Mutating a minibinder against a Bacillus phage head closure protein

The target is a phage head closure protein from Bacillus: MIYEEFPHVITFQRWEEVPDGGGGYVEKFTDYLTTEAFVGGITSREYYQAQQLQNPVDCNVYFPYRNDIEKTMRIIYENKVLTLKSDPIDQGGMHEIMNLKCQVTGVLKGNG

The starting design is a 70-residue minibinder: SEEKELLERAFRFFFPGASEENYRSIREQDDPESLRFEAKIYYRGLKRRFPNDNSPEKKEILRELKELIQ

The predicted pose of the binder on its target:
């Protein structure tokens, strides 16, 4: 039996000021970290229904233990934007897996 | 659900001092994929962290987690 622990790939983005090339700056989300993960709770039907009604779809994201992820970040997963509902939880205090409660709040079109 | 009750029982047995946030997270999880993934994580983590615990309850919890993973 083969167990697939983290079959998905996610990218955390952080809100920051970035020089605009003209002596000023812009604020935007920039890539911070790409990692393996497990994303659960997203189905095609529920996702499209929520998009039509502008209601977020709840989902869960699990990723390898780390302590540098902040709730002000966002996640890009398969061109979906996931907003963090809270700080990550160290699952069971085991320092193995982090758990995030998220909502799908948008879809990227083009470069993210 | 039976999956949530199993995960909570496993968690309470091995981590009795865990925070209320941890228990709330288990109780609020209704997604079958996430519950199955958590069962995999608990199964592996419990075997690794408590290798010398041969109690009947540990064995029963591990058996039930393995079934849920299937």
């Amino acid at each position: 039996m083969i167990y697939e622990e983290f079959p998905h790939v996610i990218t955390f983005q952080r809100w920051e000021e970035v020089p605009d090339g003209g002596g000023g700056y812009v604020e935007k989300f920039t890539d911070y970290l790409t990692t393996e993960a497990f994303v659960g709770g997203i189905t095609s039907r529920e996702y499209y229904q929520a998009q039509q009604l502008q209601n977020p779809v709840d989902c869960n994201v699990y990723f390898p233990y780390r302590n540098d992820i902040e709730k002000t970040m966002r996640i890009i997963y398969e061109n979906k934007v996931l907003t963090l509902k809270s700080d990550p939880i160290d699952q069971g205090g085991m320092h193995e897996i982090m758990n995030l409660k998220c909502q799908v709040t948008g879809v990227l079109k083009g470069n993210g | 659900s039976e999956e949530k009750e199993l995960l909570e029982r496993a968690f309470r047995f091995f981590f009795p001092g865990a925070s209320e946030e941890n228990y709330r997270s288990i109780r609020e999880q209704d997604d079958p994929e996430s519950l199955r993934f958590e069962a995999k994580i608990y199964y592996r983590g419990l075997k690794r962290r408590f290798p010398n615990d041969n109690s009947p309850e540990k064995k029963e919890i591990l058996r039930e987690l393995k079934e849920l993973i299937q």

Every structure and outcome here is a computer prediction, and none has been measured in a laboratory.

1. We begin with R49M/Q70R. Binder Arg49, on helix 3, lies against target Met94, hydrogen-bonds to its backbone and forms a salt bridge with target Glu96. Binder Gln70 makes no lasting contact. The pair is predicted to destabilize the complex, so the starting sequence remains the working design. The variant cannot be placed reliably on the target, but methionine's inability to replace arginine's polar contacts is a plausible cause.

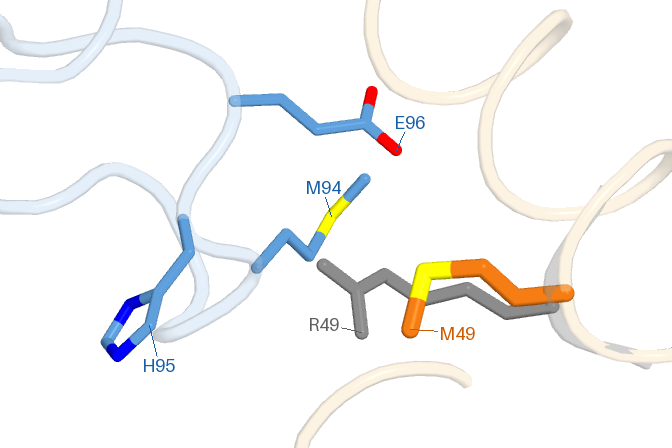
R49M laid onto the earlier pose near target Met94, His95 and Glu96, with the old side chain gray, the new one orange and target residues blue. Dashes in these pictures mark polar contacts in a single prediction; only those that persist from model to model count as bonds in the text.

2. Next comes F13E/K47L/R49Y. Binder Phe13 and Lys47 have no regular target partners, while Arg49 engages target Met94 and Glu96. Computed binding goes up sharply, and this becomes the working design. Tyr49 rests against both target residues and hydrogen-bonds to Glu96, and elsewhere binder Ser25 gains a hydrogen bond to target Lys101. Tyrosine may suit this loop by pairing a broad ring with a polar tip, although the other mutations could contribute without touching the target.

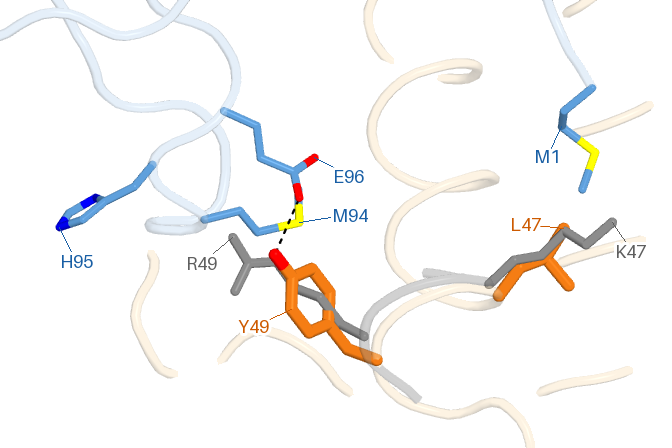
R49Y and K47L, with target Met1, Met94, His95 and Glu96.

3. F15Y/A18M/F37Y changes binder loop residues Phe15 and Ala18, which touch target Met94 and Gly92 respectively, and Phe37 on helix 3, which sits among target Glu5, Phe6, Phe38, Tyr62 and Ile97. Predicted binding is much weaker. The loop contacts persist, but Tyr37 loses Phe6 and Ile97 as it hydrogen-bonds to the Glu5 backbone. Satisfying the hydroxyl may draw the ring away from its hydrophobic neighbors.

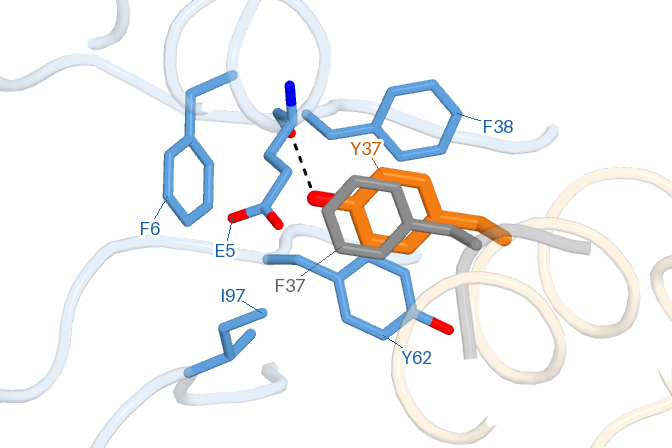
F37Y among target Glu5, Phe6, Phe38, Tyr62 and Ile97.

4. D31S/E33D shortens two acidic binder residues. Asp31 touches target Gly41 and hydrogen-bonds to its backbone, while Glu33 grazes target Phe38, Gly40 and Gly41. Computed binding goes down. Both replacements bond to the Gly41 backbone, but binder Ser25 and Ser34 lose their hydrogen bonds to target Lys101 and Asn60. Perhaps the binder must shift for the shorter side chains to reach.

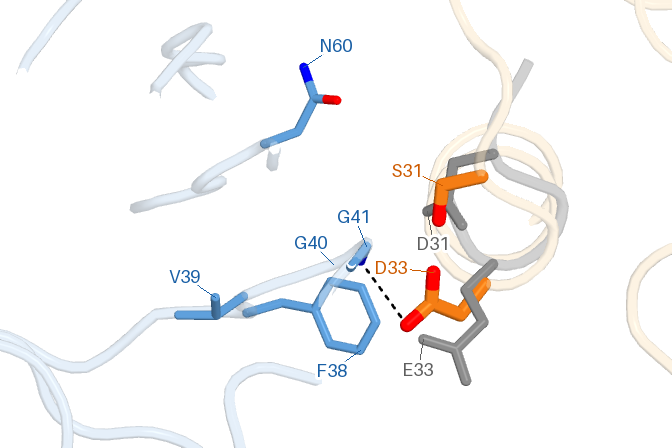
E33D and D31S near target Phe38, Gly40, Gly41 and Asn60.

5. In N22Q/E33I, binder Asn22 on helix 2 starts against target Ile89, bonded to the Gly92 backbone, and binder Glu33 has only its glancing contacts. The mutations are predicted to destabilize the complex greatly. Ile33 meets target Phe38, while Gln22 keeps Ile89 but bonds to the target's Asp90 backbone instead. Binder Ala18 also leaves Gly92, so the fit along this target loop may suffer.

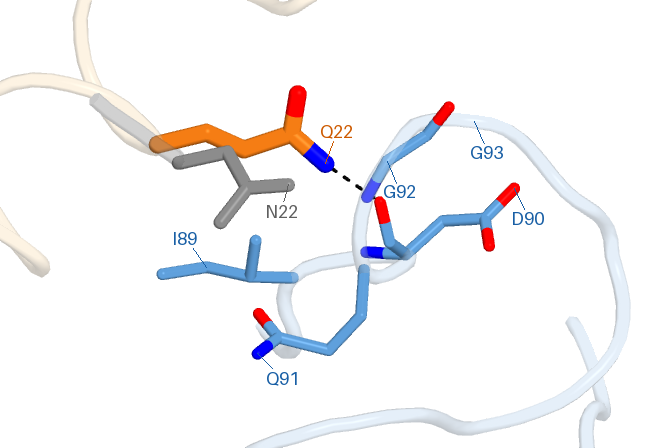
N22Q beside the target loop from Ile89 to Gly93.

6. N22H/F37Y/L47M alters binder Asn22, beside target Ile89 and Gly92; Phe37, in the target's aromatic patch; and Leu47, which has no steady partner. Predicted binding is weaker. His22 touches target Ile89 and Gln91 without the backbone hydrogen bond, and Tyr37 again gives up target Phe6 and Ile97. Either loss could be responsible.

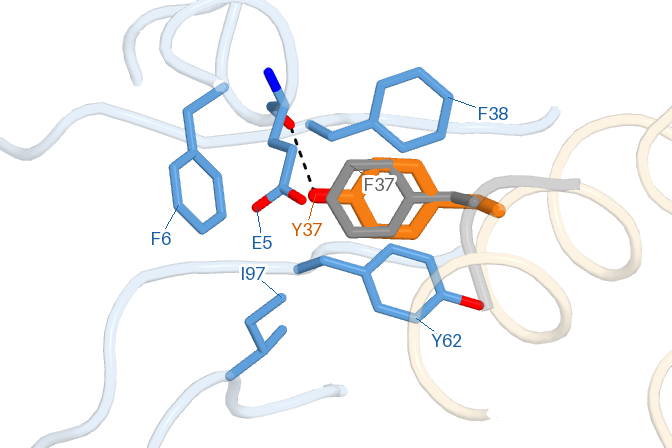
F37Y with target Glu5, Phe6, Phe38, Tyr62 and Ile97.

7. Now consider F11L/S19D/I41K. Binder Phe11 contacts target Gly92, Ser19 skims target Ile89, and Ile41 on helix 3 leans on target Gln91 and Ile97. Computed binding drops steeply. Lys41 keeps those neighbors and adds a salt bridge to target Glu5, but Leu11 and Asp19 make little or no contact, and binder Phe37 loses target Phe6. A charge in this partly hydrophobic spot may cost more than the salt bridge returns.

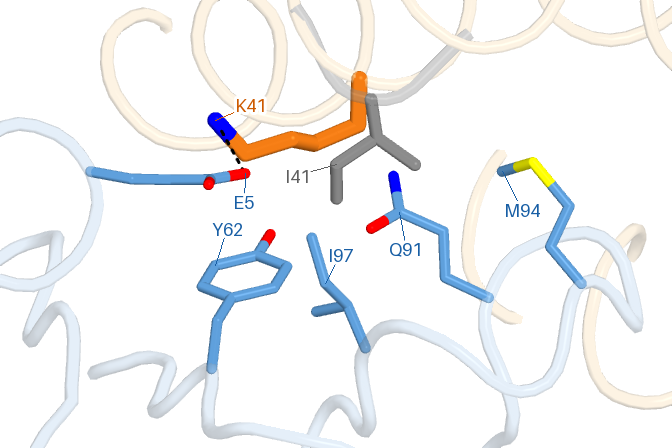
I41K near target Glu5, Tyr62, Gln91, Met94 and Ile97.

8. L6V/G17E involves binder Leu6, on helix 1 without a target partner, and Gly17, in a loop brushing target Gly92 and Gly93. The pair is predicted to stabilize the complex and joins the working design. Neither new residue gains a contact. Binder Phe37 moves from target Glu5 to Glu4, and binder Arg44 forms a salt bridge with Glu4, so the benefit may be indirect.

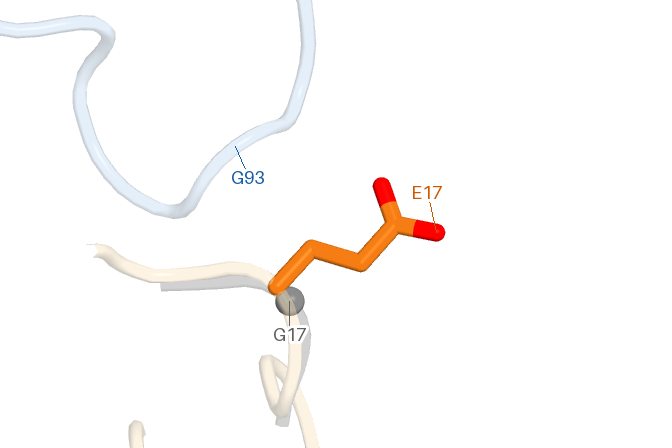
G17E beside target Gly93.

9. K40M/Y42N/R48H runs along helix 3. Binder Lys40 touches target Ile2 and Tyr3; Tyr42 covers target Gln91, Gly92 and Met94, with hydrogen bonds to Gln91 and the Gly92 backbone; and Arg48 pairs with target Glu96. Predicted binding is essentially unchanged, and the working design stays. Met40 finds target Glu5, Asn42 scarcely reaches Met94, and His48 loses the salt bridge. Those contacts may be dispensable, or offset by new ones such as binder Ser25 bonding to target Asn99.

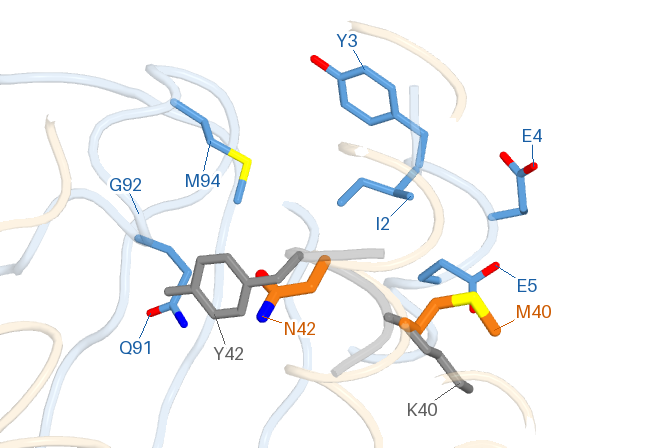
Y42N and K40M, with target Ile2, Tyr3, Glu5, Gln91, Gly92 and Met94.

10. R24K/K58L changes binder Arg24 on helix 2 and Lys58 on helix 4, neither in sustained contact with the target. Computed binding goes down a long way. The replacements make no steady contact either, though binder Lys40 and Tyr43 lose target Ile2. The contacts do not readily explain so large an effect.

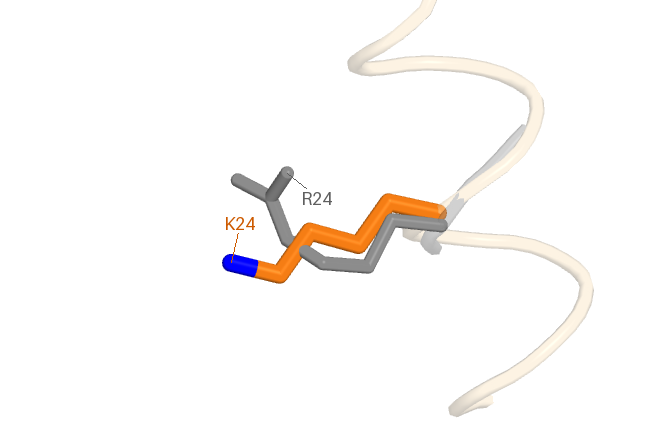
R24K, with no target residue near enough to be drawn.

11. With E38L/R44Y we return to helix 3. Binder Glu38 lies against target Tyr62 and hydrogen-bonds to it, and binder Arg44 has its salt bridge to target Glu4. Predicted binding is far weaker. Leu38 touches Tyr62 and target Gln91, while Tyr44 moves to target Ile2. The new packing apparently cannot replace the polar interactions, though the two mutations cannot be weighed separately.

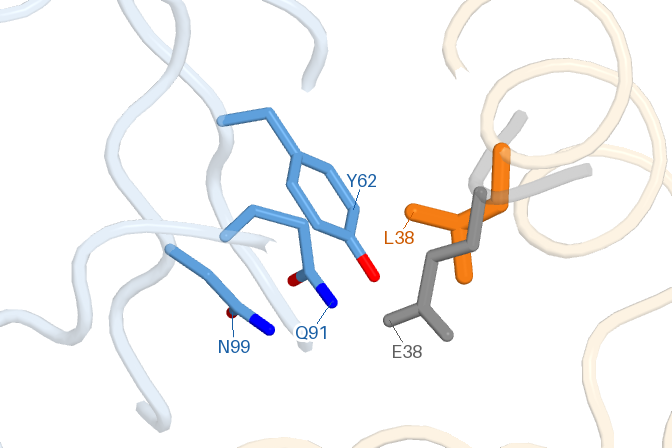
E38L near target Tyr62, Gln91 and Asn99.

12. F37Y/Y42K replaces two binder rings: Phe37, against target Glu4, Phe6, Phe38 and Tyr62, and Tyr42, against target Gln91, Gly92 and Met94. This step is predicted to destabilize the complex. Tyr37 once more bonds to the target's Glu5 backbone and loses Phe6, while Lys42 only grazes Gln91. Since losing Tyr42 is tolerated in step 9, suspicion falls on the added hydroxyl or lysine's charge.

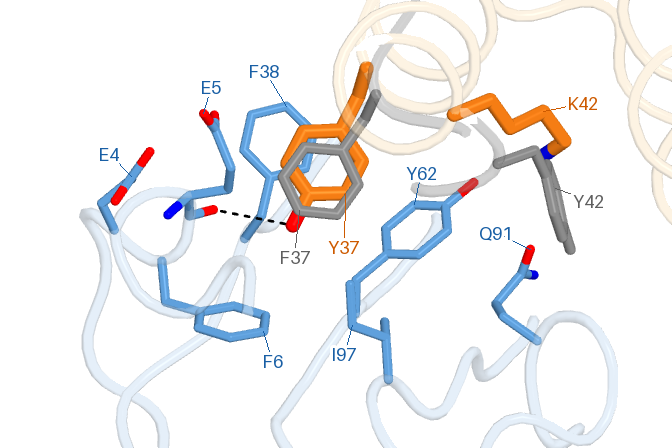
F37Y and Y42K, with target Glu5, Phe6, Phe38, Tyr62 and Gln91.

13. N22D/G45A changes binder Asn22, which contacts target Ile89 and the Gly92 backbone, and Gly45, just within reach of target Met94. Computed binding falls greatly. Asp22 retains a backbone hydrogen bond but trades Ile89 for target Gln91, and Ala45 makes no lasting contact. The target loop may disfavor a negative charge, or the added methyl may disturb how helix 3 sits.

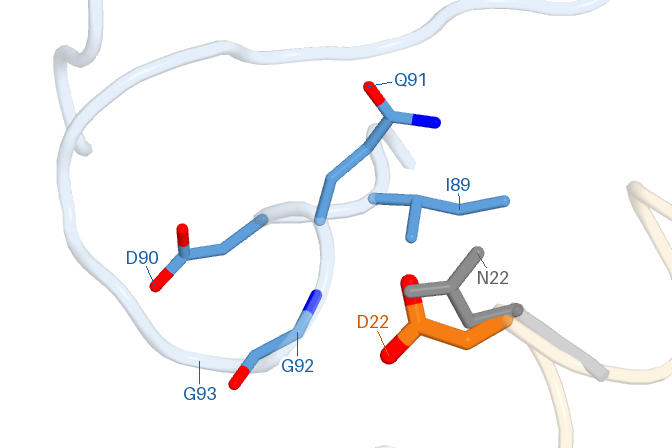
N22D beside target Ile89, Asp90, Gln91, Gly92 and Gly93.

14. Before E33Q/R48E, binder Glu33 rests on target Phe38 and binder Arg48 pairs with target Glu96. Computed binding holds about level, so the working design is retained. Gln33 keeps Phe38 and adds a hydrogen bond to the target's Gly41 backbone, while Glu48 puts a like charge near Glu96. These effects might cancel, but together with step 9 they suggest this salt bridge contributes little.

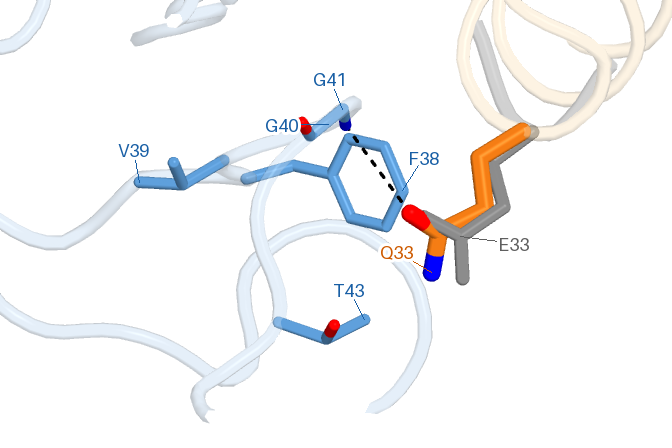
E33Q near target Phe38, Gly40, Gly41 and Thr43.

15. Y42Q/R44D takes binder Tyr42, on target Gln91, Gly92 and Met94, together with Arg44, paired with target Glu4. Predicted binding weakens. Gln42 has no regular partner, and Asp44 merely brushes target Met1 and Ile2. Reversing a positive charge near the target's acidic Glu4 and Glu5 is a likely cost, although the lost ring may add to it.

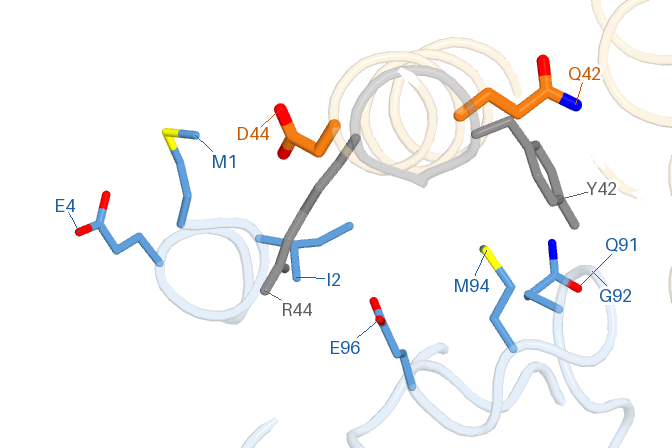
R44D and Y42Q, with target Met1, Ile2, Glu4, Gln91, Gly92 and Met94.

16. Next is Q29M/D31E/F37N. Binder loop residues Gln29 and Asp31 hydrogen-bond to target Asn60 and the Gly41 backbone respectively, and Phe37 occupies the target's aromatic patch. The combination is predicted to destabilize the complex severely. No trustworthy arrangement emerges, so new contacts cannot be read. Methionine lacks glutamine's amide, and a small polar asparagine is probably a poor substitute for a phenyl ring.

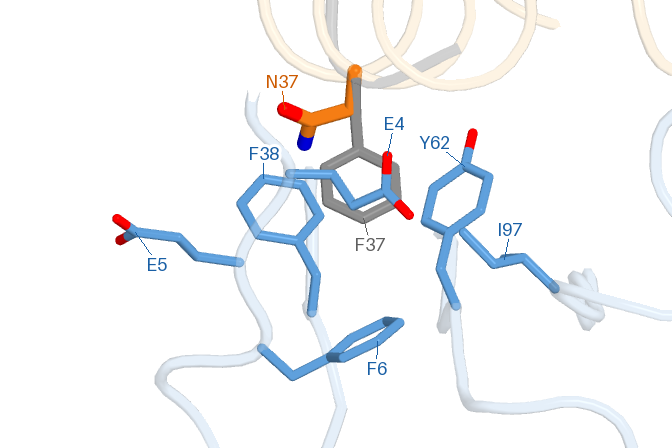
F37N laid onto the earlier pose, among target Glu4, Phe6, Phe38, Tyr62 and Ile97.

17. F37M/Y49V exchanges binder Phe37, on target Glu4 and the aromatic patch, and Tyr49, on target Met94 and Glu96. Predicted binding is much weaker. Met37 still reaches target Phe6, Phe38 and Tyr62, whereas Val49 loses contact altogether. Valine seems too short here, and flexible methionine may also fit the patch less well than a flat ring.

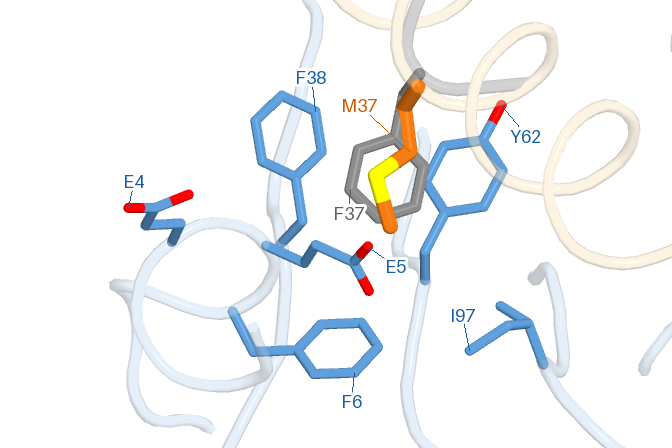
F37M among target Glu4, Glu5, Phe6, Phe38, Tyr62 and Ile97.

18. In E17R/E38D/I41N, binder Glu17 starts at the edge of target Gly92 and Gly93, Glu38 bonded to target Tyr62, and Ile41 against target Gln91 and Ile97. Computed binding goes down sharply. Arg17 stays peripheral, Asp38 keeps Tyr62, and both Asp38 and Asn41 hydrogen-bond to Gln91. As in step 7, new polar contacts may fail to compensate for removing a hydrophobic side chain beside Ile97.

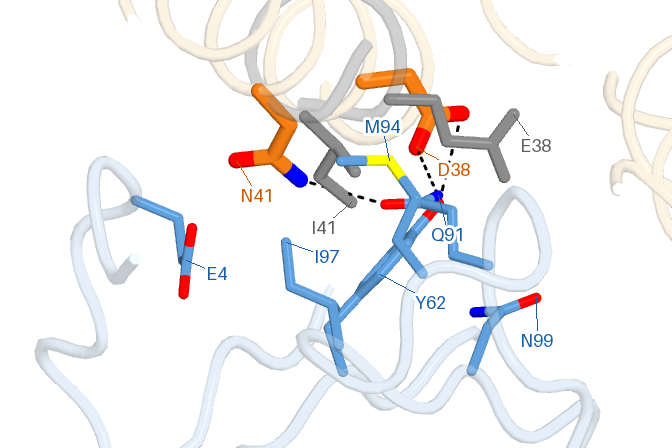
I41N and E38D near target Tyr62, Gln91, Ile97 and Asn99.

19. F11V/I61F changes binder Phe11 on helix 1, now only skimming target Gly92, and Ile61 on helix 4, which has no target partner. Predicted binding is stronger, and both mutations enter the working design. Neither new residue holds a target contact, and binder Tyr42 loses its hydrogen bond to target Gln91. The contacts do not explain the gain; repacking within the binder is one possibility.

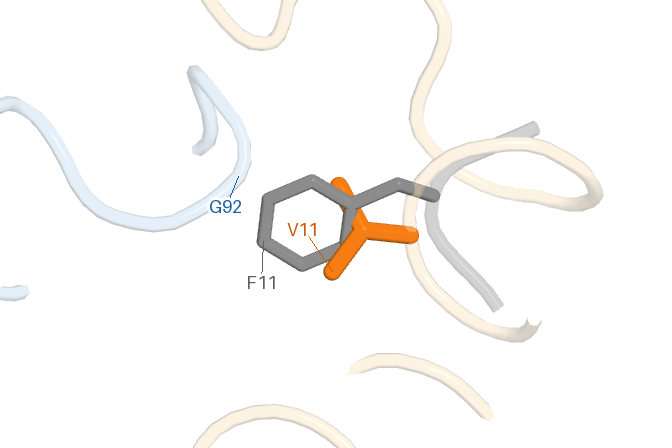
F11V near target Gly92.

The best design overall carries L6V/F11V/F13E/G17E/K47L/R49Y/I61F, from steps 2, 8 and 19, and its predicted binding is far stronger than that of the starting design. Its sequence is: SEEKEVLERAVREFFPEASEENYRSIREQDDPESLRFEAKIYYRGLLRYFPNDNSPEKKEFLRELKELIQ

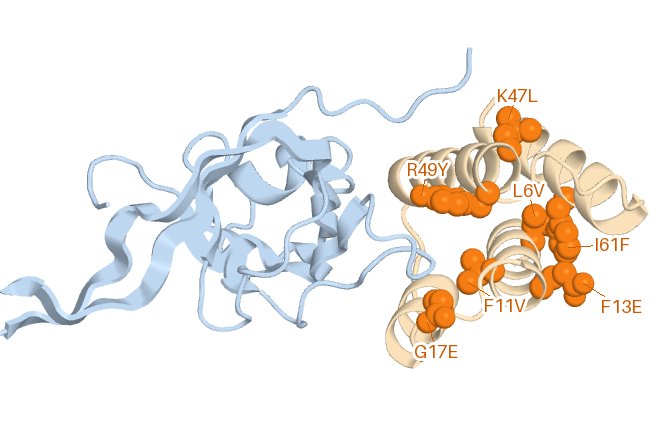
The final complex, with the target pale blue, the binder pale orange and side chains that differ from the start as orange spheres.

The predictions favor an interface built around binder helix 3. They favor phenylalanine at position 37, against target Phe6, Phe38, Tyr62 and Ile97; glutamate at 38, hydrogen-bonded to target Tyr62; hydrophobic isoleucine at 41, beside target Ile97; and tyrosine at 49, spanning target Met94 and Glu96. Around this core, binder Asn22 fits the target loop at Ile89 and Gly92, and binder Ser25, Gln29, Asp31 and Ser34 supply hydrogen bonds to target Lys101, Asn60 and Gly41. Because every step combines mutations, each preference is an inference.

The predictions argue against tyrosine, methionine or asparagine at binder position 37, polar or charged residues at 41, methionine or valine at 49, and replacing Asn22 or Arg44. Binder Arg48 appears more forgiving, and the evidence on Tyr42 is mixed. An added hydrogen bond or salt bridge is no assurance of stronger computed binding, and mutations outside the interface can move it in either direction.